Engineer: The target is an HTH domain-containing protein from Phocaeicola, possibly just one domain of it.

Target sequence: MVSNNIVDYLERIKGLYTLIKQEHTGSLSDIAKKMRLSRRTIANYISELKSLGADISYDKQRNTYFFNNEFTLYATFEVKLST

Starting minibinder: RRVSLEEAAAFLGKGGDPRAGREAAEAFFSARSPRELAERFFAVFRRVLEERGDREAGRLQLRMMQLLAQNGYSEAEREEYTRHFERLYLRLLQ

Co-folded model of the target and the binder:
């Protein structure tokens, strides 16, 4: 018996990817508030995206994270639990 | 250009279990179809899930999908892989 945390993890990192792609993130604290996660968790997800090949920087004037390279997150996991 | 075994193992195991990374890379190179890859990789994934937890298993699956997209799997092949992987995962949940 496995937990549903894999789906949650993938949905969360995909959500962060989308926010960064749209360039409407705010600071690390703002992202944490939007996603109802700790700042440490968001920092870990940013680090994960970087390890997948993303080049991510923070623009203080625009108050947003953004991709410096063409990066696409391909991981889709659409398992739906009926119970 | 296709990734080497060593490069795939390093990518798949980065920040996690190097043994799982190597085993996943071996599955990637030994599989002769997206279905066979899903079956071979699922064995590694299940072991990681049991030994290291959901987050590390999820990271491994995420990295496999990224590897496929970057290394010659068409969208159709990635969809076929995903269908078989998800079927195996659903069976595990039951």
């Amino acid at each position: 018996m496995v937990s549903n945390n894999i789906v949650d993890y993938l949905e969360r990192i995909k959500g962060l990817y989308t926010l960064i792609k749209q360039e409407h993130t705010g600071s690390l604290s703002d992202i944490a508030k939007k996603m109802r996660l700790s700042r440490r968790t968001i920092a870990n997800y940013i680090s994960e995206l970087k390890s997948l090949g993303a080049d991510i920087s923070y623009d203080k004037q625009r108050n947003t994270y953004f991709f410096n390279n063409e990066f696409t997150l391909y991981a889709t996991f659409e398992v739906k639990l009926s119970t | 250009r296709r990734v080497s075994l060593e490069e795939a193992a390093a990518f798949l195991g980065k920040g996690g279990d190097p043994r799982a990374g190597r085993e996943a890379a071996e599955a990637f190179f030994s599989a002769r179809s997206p279905r066979e890859l899903a079956e071979r990789f699922f064995a590694v994934f299940r072991r990681v899930l049991e030994e290291r937890g959901d987050r590390e298993a999820g990271r491994l699956q995420l990295r496999m999908m990224q590897l496929l997209a970057q290394n010659g799997y068409s969208e159709a092949e990635r969809e076929e892989y995903t269908r078989h992987f998800e079927r195996l995962y659903l069976r595990l949940l039951q």

Analyst: Every structure and outcome here is computed, and none reflects a measured affinity.

Engineer: The first variant is Q66A. The binder's Gln66, in helix 4, lies against target Leu52, Leu73 and Tyr74 and hydrogen-bonds to the backbone of Thr72 and Tyr74. What does alanine do?

Analyst: It is expected to hurt. Ala66 only grazes Leu52, and the hydrogen bonds are gone. A methyl group cannot pair with the exposed backbone of this target loop, which probably explains the loss.

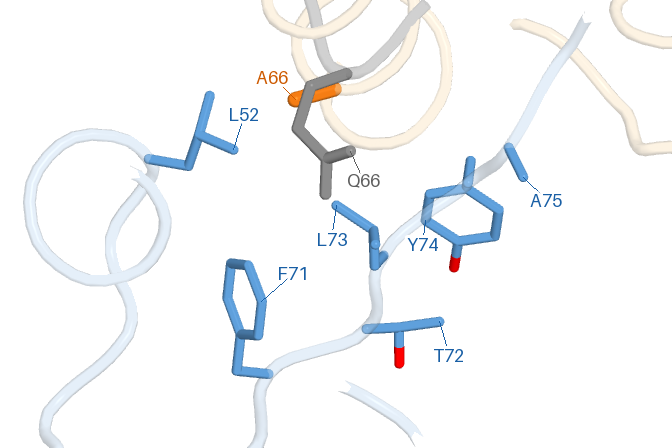
Q66A beside target Leu52, Thr72 and Tyr74, with the old side chain gray, the new one orange and target residues blue. The close-ups each come from a single predicted structure, whose polar contacts are dashed; a bond that most other predictions lack is treated as absent in the text.

Engineer: What about L62K with R63K, also in helix 4? Leu62 nestles among target Leu10, Ile13, Leu52, Leu73 and Ala75. Arg63 forms a salt bridge with target Glu48, hydrogen-bonds to Ser51 and touches Leu52.

Analyst: The pair comes out far behind in the prediction, with no reliable binding mode. Burying a lysine among hydrophobic side chains is a likely cost, though the two mutations cannot be judged separately.

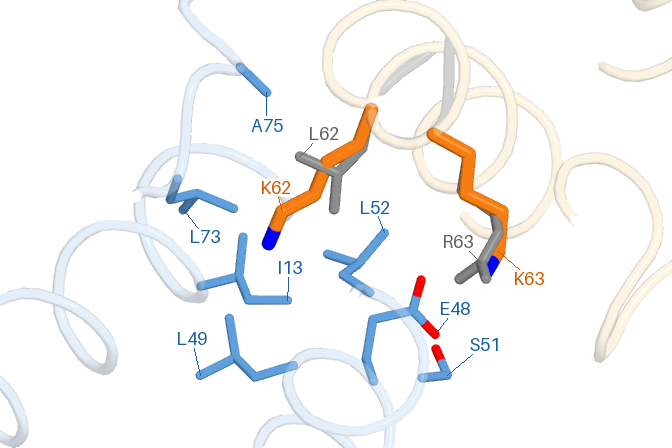
L62K and R63K laid onto the parent's pose, near target Ile13, Glu48, Ser51 and Leu52.

Engineer: In helix 1, the binder's Phe11 rests on target Leu52. How does F11I fare?

Analyst: It underperforms in silico. Ile11 makes no lasting target contact, and binder Lys14 and Arg63 both lose hold of target Ser51. The ring may provide reach that a shorter, branched side chain lacks.

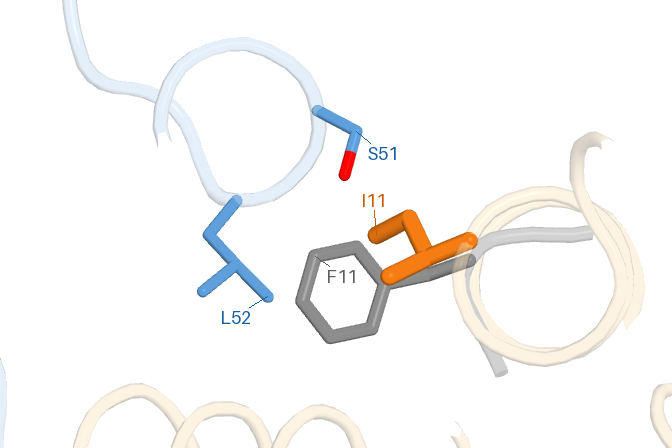
F11I beside target Ser51 and Leu52.

Engineer: Take R59E with M65A, in helix 4. Arg59 lies on target Tyr9 and pairs with Glu48, while Met65 touches target Ala75.

Analyst: This variant is computed to be unfavorable. Glu59 still meets Tyr9 but puts a negative charge next to Glu48, and Ala65 touches Thr76 instead of Ala75. Trading a salt bridge for repulsion is a plausible cause, although the lost methionine may also matter.

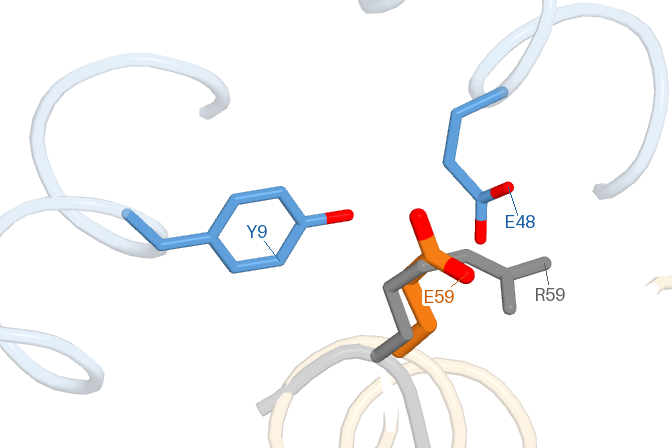
R59E beside target Tyr9 and Glu48.

Engineer: Suppose Q66N comes with L90E. Gln66 bonds to the target backbone at Thr72 and Tyr74, and Leu90, in helix 5, sits against target Val79.

Analyst: That outperforms the parent by a wide margin in silico and becomes the new parent. Asn66 keeps the hydrogen bond to the Tyr74 backbone, which alanine could not make. Glu90 still touches Val79, and now also lies against Lys80 and bonds to its backbone. Polar anchors at both sites may suit this loop, but neither mutation can take the credit alone.

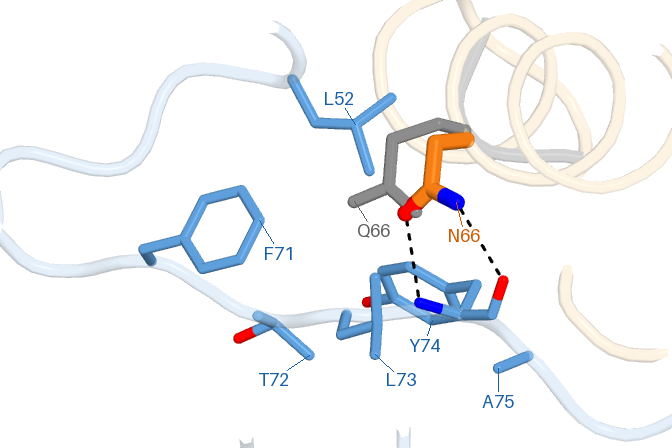
Q66N with target Leu52, Thr72, Leu73 and Tyr74.

Engineer: How about R55N and G58L, in helix 4? In this parent Arg55 has no persistent target contact, and Gly58 just brushes target Ile6, Tyr9 and Leu10.

Analyst: They are predicted to be very harmful, and the complex has no dependable pose. Glycine may let the helix approach the target closely, leaving no room for leucine. An effect of Asn55 cannot be excluded.

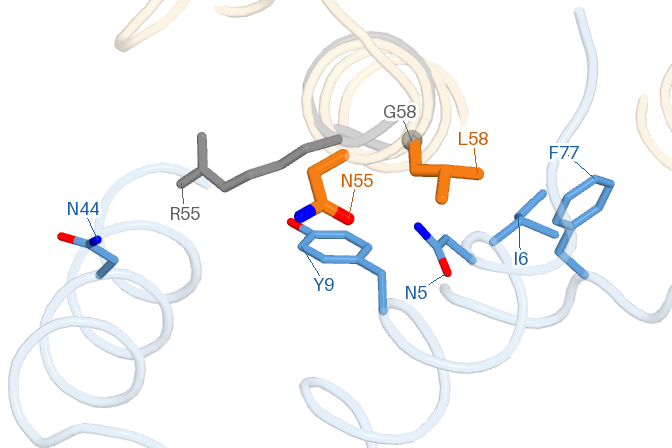
G58L and R55N near target Asn5, Ile6 and Tyr9.

Engineer: What happens with R63S by itself? The binder's Arg63 engages target Glu48, Ser51 and Leu52.

Analyst: The variant comes out behind in the prediction. Ser63 barely reaches Leu52, and both the salt bridge and the bonds to Ser51 disappear. Serine seems to lack the length and charge needed to work along this target helix.

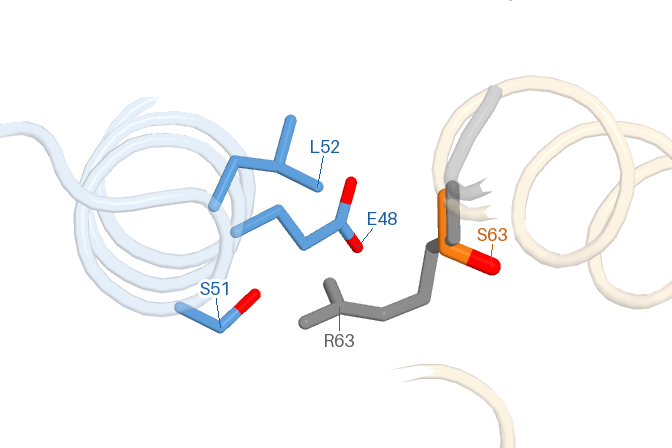
R63S facing target Glu48, Ser51 and Leu52.

Engineer: Consider D54E in helix 4 with T82R in helix 5. Asp54 currently touches target Asn5, while Thr82 skims target Thr76.

Analyst: Together they are expected to help, and both are carried forward. Glu54 hydrogen-bonds to the backbone of Asn5 and Ile6, where an acid can accept bonds from free amide groups at the start of a helix. Arg82 settles on Thr76 and forms a salt bridge with target Glu78. Extra reach could help at either position, so the gain belongs to the pair.

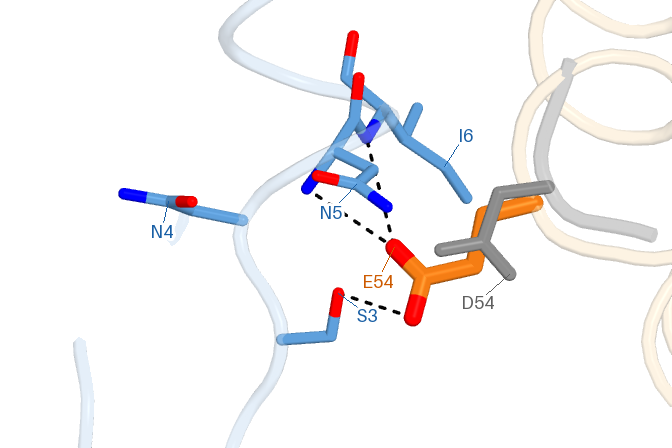
D54E near target Ser3, Asn4, Asn5 and Ile6.

Engineer: And R63Q on this parent? Arg63 still pairs with target Glu48, bonds to Ser51 and leans on Leu52.

Analyst: Glutamine is predicted to be harmful. It retains the contact with Leu52 but none of the polar links. Since serine also falls short, restoring some length is apparently not enough, and arginine's charged, hydrogen-bonding tip probably matters.

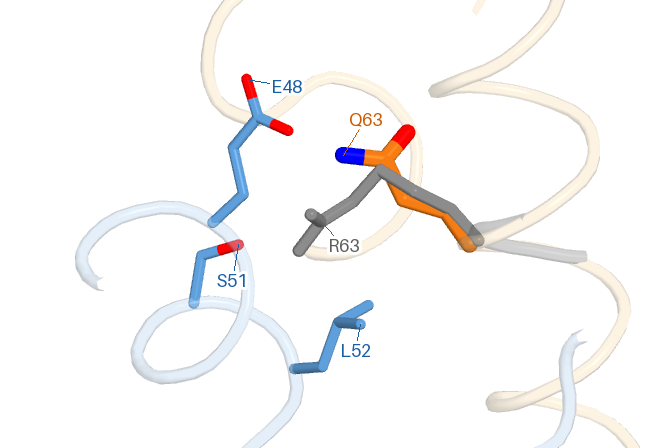
R63Q alongside target Glu48, Ser51 and Leu52.

Engineer: The binder's Met65 now lies against target Tyr74 and Ala75. What does M65F do?

Analyst: It underperforms badly in silico. Phe65 touches the same residues, but binder Leu62 loses target Ala75 and binder Asn66 loses target Leu52. A rigid ring may disturb its neighbors where flexible methionine fits, though these modest changes do not fully explain so large a drop.

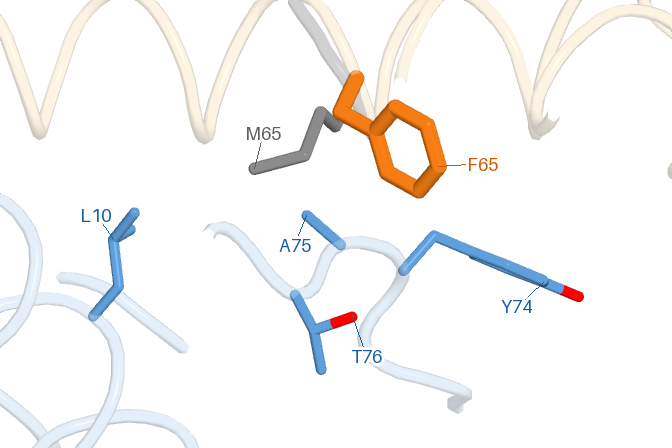
M65F among target Leu10, Tyr74, Ala75 and Thr76.

Engineer: Next is R59A with Y89T. Arg59 contacts target Tyr9 and makes a salt bridge to Glu48. Tyr89, in helix 5, spans target Ile6, Phe77 and Val79.

Analyst: This pair is computed to be strongly unfavorable. Ala59 keeps Tyr9 but loses Glu48, and Thr89 keeps Phe77 and Val79 but loses Ile6. Binder Glu54 also gives up its bonds to the target backbone. Both smaller side chains seem to leave gaps, and either could account for much of the damage.

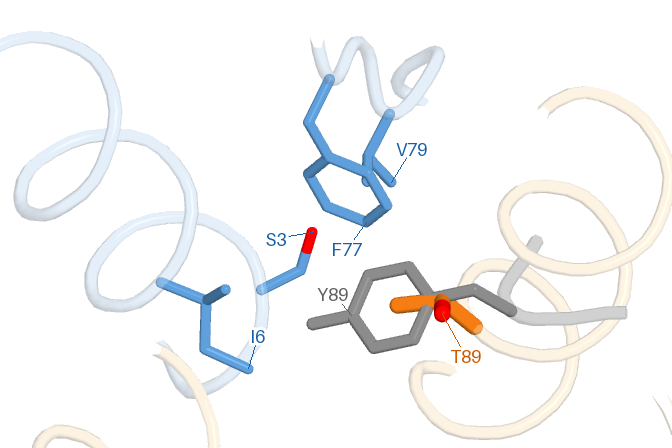
Y89T near target Ile6, Phe77 and Val79.

Engineer: What if E90R reverses a charge? The binder's Glu90 touches target Val79 and Lys80 and bonds to the Lys80 backbone.

Analyst: That is expected to hurt. Arg90 bonds to the backbone of Glu78 instead, abandoning Val79 and Lys80. Arginine cannot accept a hydrogen bond as glutamate does, and its charge may be unwelcome near the lysine.

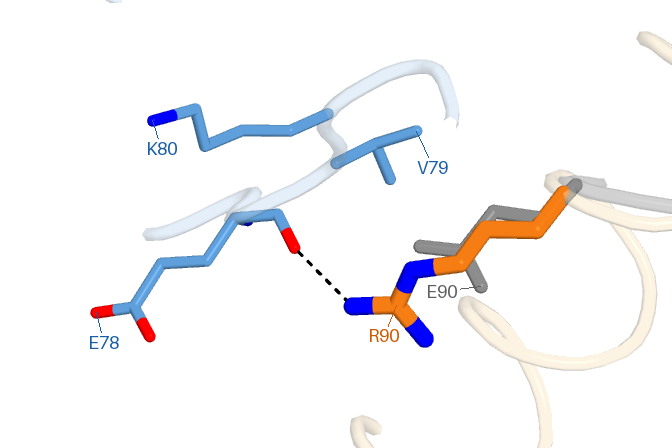
E90R beside target Glu78, Val79 and Lys80.

Engineer: How do L62N and L93K fare together? Leu62 sits among target Tyr9, Leu10, Ile13, Leu52 and Ala75, while Leu93, in helix 5, only grazes target Val79 and Leu81.

Analyst: They come out far behind in the prediction. The binder shifts, with Asn62 touching Leu52 and Tyr74 and bonding to the Tyr74 backbone, and Lys93 making no consistent contact. Losing the hydrophobic anchor at 62 is the likelier cause, though this variant does not isolate it.

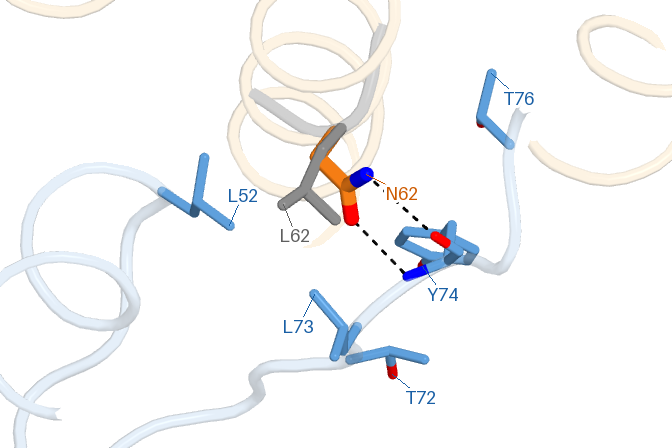
L62N near target Leu52, Leu73 and Tyr74, with the parent laid onto the variant's pose.

Engineer: Then what about L62F alone, replacing the leucine in that same hydrophobic patch of the target?

Analyst: It is predicted to be severely harmful, with no trustworthy placement of the binder. Being hydrophobic is apparently not sufficient. Together with the lysine and asparagine variants, this suggests a site that needs both a nonpolar side chain and roughly leucine's size and shape.

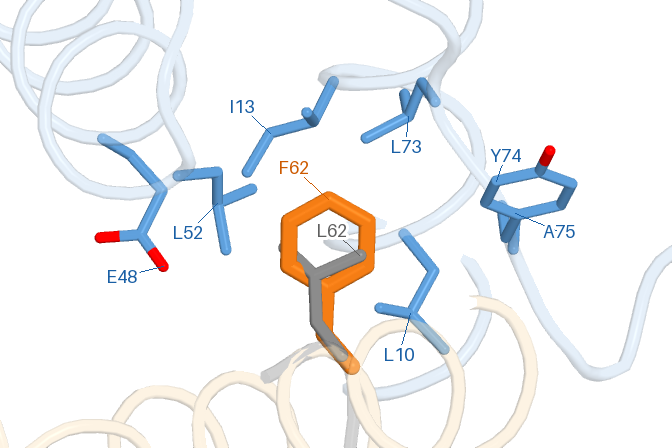
L62F with target Leu10, Ile13, Leu52 and Ala75.

Engineer: Take R82K and E90N. Arg82 rests on target Thr76 and pairs with Glu78, and Glu90 holds target Val79 and Lys80.

Analyst: The variant falls far short of the parent in silico. Lys82 keeps Thr76 but forms no salt bridge despite its positive charge. Asn90 hardly reaches Val79 or Lys80 and loses the backbone bond. Reach and geometry may matter at both positions, and the blame cannot be divided.

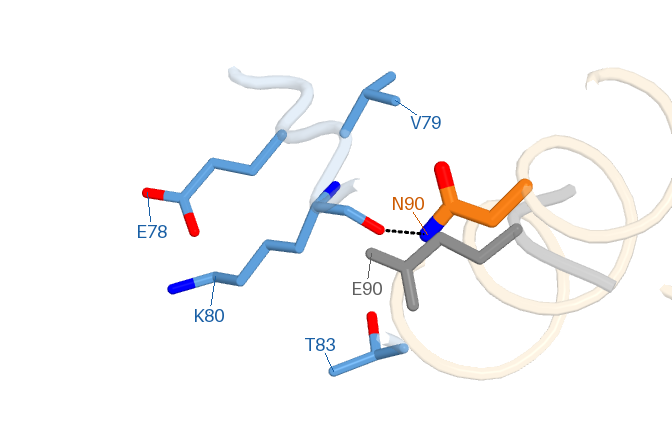
E90N near target Glu78, Val79 and Lys80.

Engineer: What about R82E with E90Y, again starting from Arg82 paired with target Glu78 and Glu90 bonded to the Lys80 backbone?

Analyst: These are computed to be highly unfavorable. Glu82 only skims Thr76, and as an acid it cannot replace the salt bridge. Tyr90 lies against target Phe77 and Leu81, without the bond to Lys80. The new packing presumably fails to make up for the lost polar links.

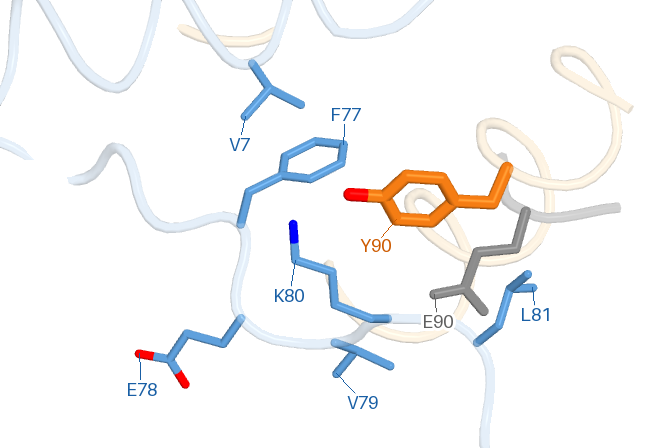
E90Y among target Phe77, Val79, Lys80 and Leu81.

Engineer: In helix 4, the binder's Leu67 has no regular contact with the target. What does L67F do?

Analyst: It comes out ahead in the prediction and becomes the parent. Phe67 makes no regular target contact either, and binder Glu54 even loses its bond to the target's Ile6 backbone. The contacts do not explain the gain, and better packing within the binder is only a guess.

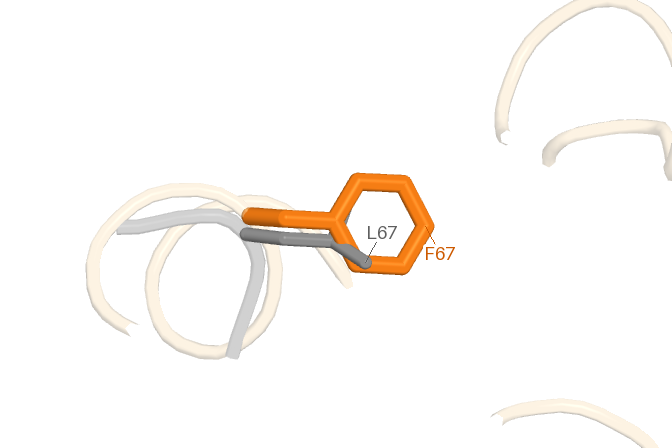
L67F, with no target residue close enough to be drawn.

Engineer: Which design is best overall?

Analyst: The one carrying D54E, Q66N, L67F, T82R and L90E. It comes out far ahead of the starting design in the prediction, and its modelled interface is confident.

Final sequence: RRVSLEEAAAFLGKGGDPRAGREAAEAFFSARSPRELAERFFAVFRRVLEERGEREAGRLQLRMMNFLAQNGYSEAEREEYRRHFERLYERLLQ

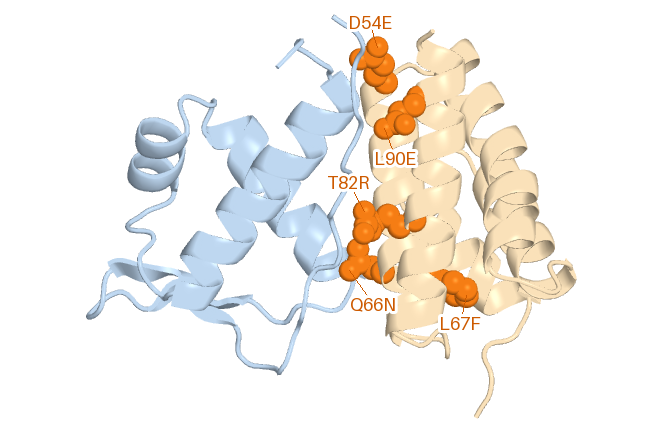
The final complex, with the target pale blue, the binder pale orange and side chains that differ from the start as orange spheres.

Engineer: So what does this target want from a binder?

Analyst: The predictions favor a closely fitted hydrophobic center with polar anchors around it. In helix 4, that means Leu62 against target Leu10, Ile13, Leu52 and Ala75, with flexible Met65 beside it. Long, positive Arg63 serves target Glu48 and Ser51, and a side-chain amide at 66 pairs with the Tyr74 backbone. From helix 1, aromatic Phe11 reaches target Leu52. In helix 5, Glu90 bonds to the target's Lys80 backbone. Phe67 is favored for reasons that remain unclear.

Other preferences rest on paired mutations and are less certain: Glu54 near target Asn5, tiny Gly58, Arg59 toward target Glu48, Arg82 toward target Glu78, and Tyr89 across target Ile6, Phe77 and Val79.

The predictions argue against aromatic rings at 62 or 65, smaller side chains at 11, neutral replacements at 63, alanine at 66 and arginine at 90. More tentatively, they disfavor polar residues at 62, bulk at 58, and acids at 59 or 82, where the binder faces the target's glutamates.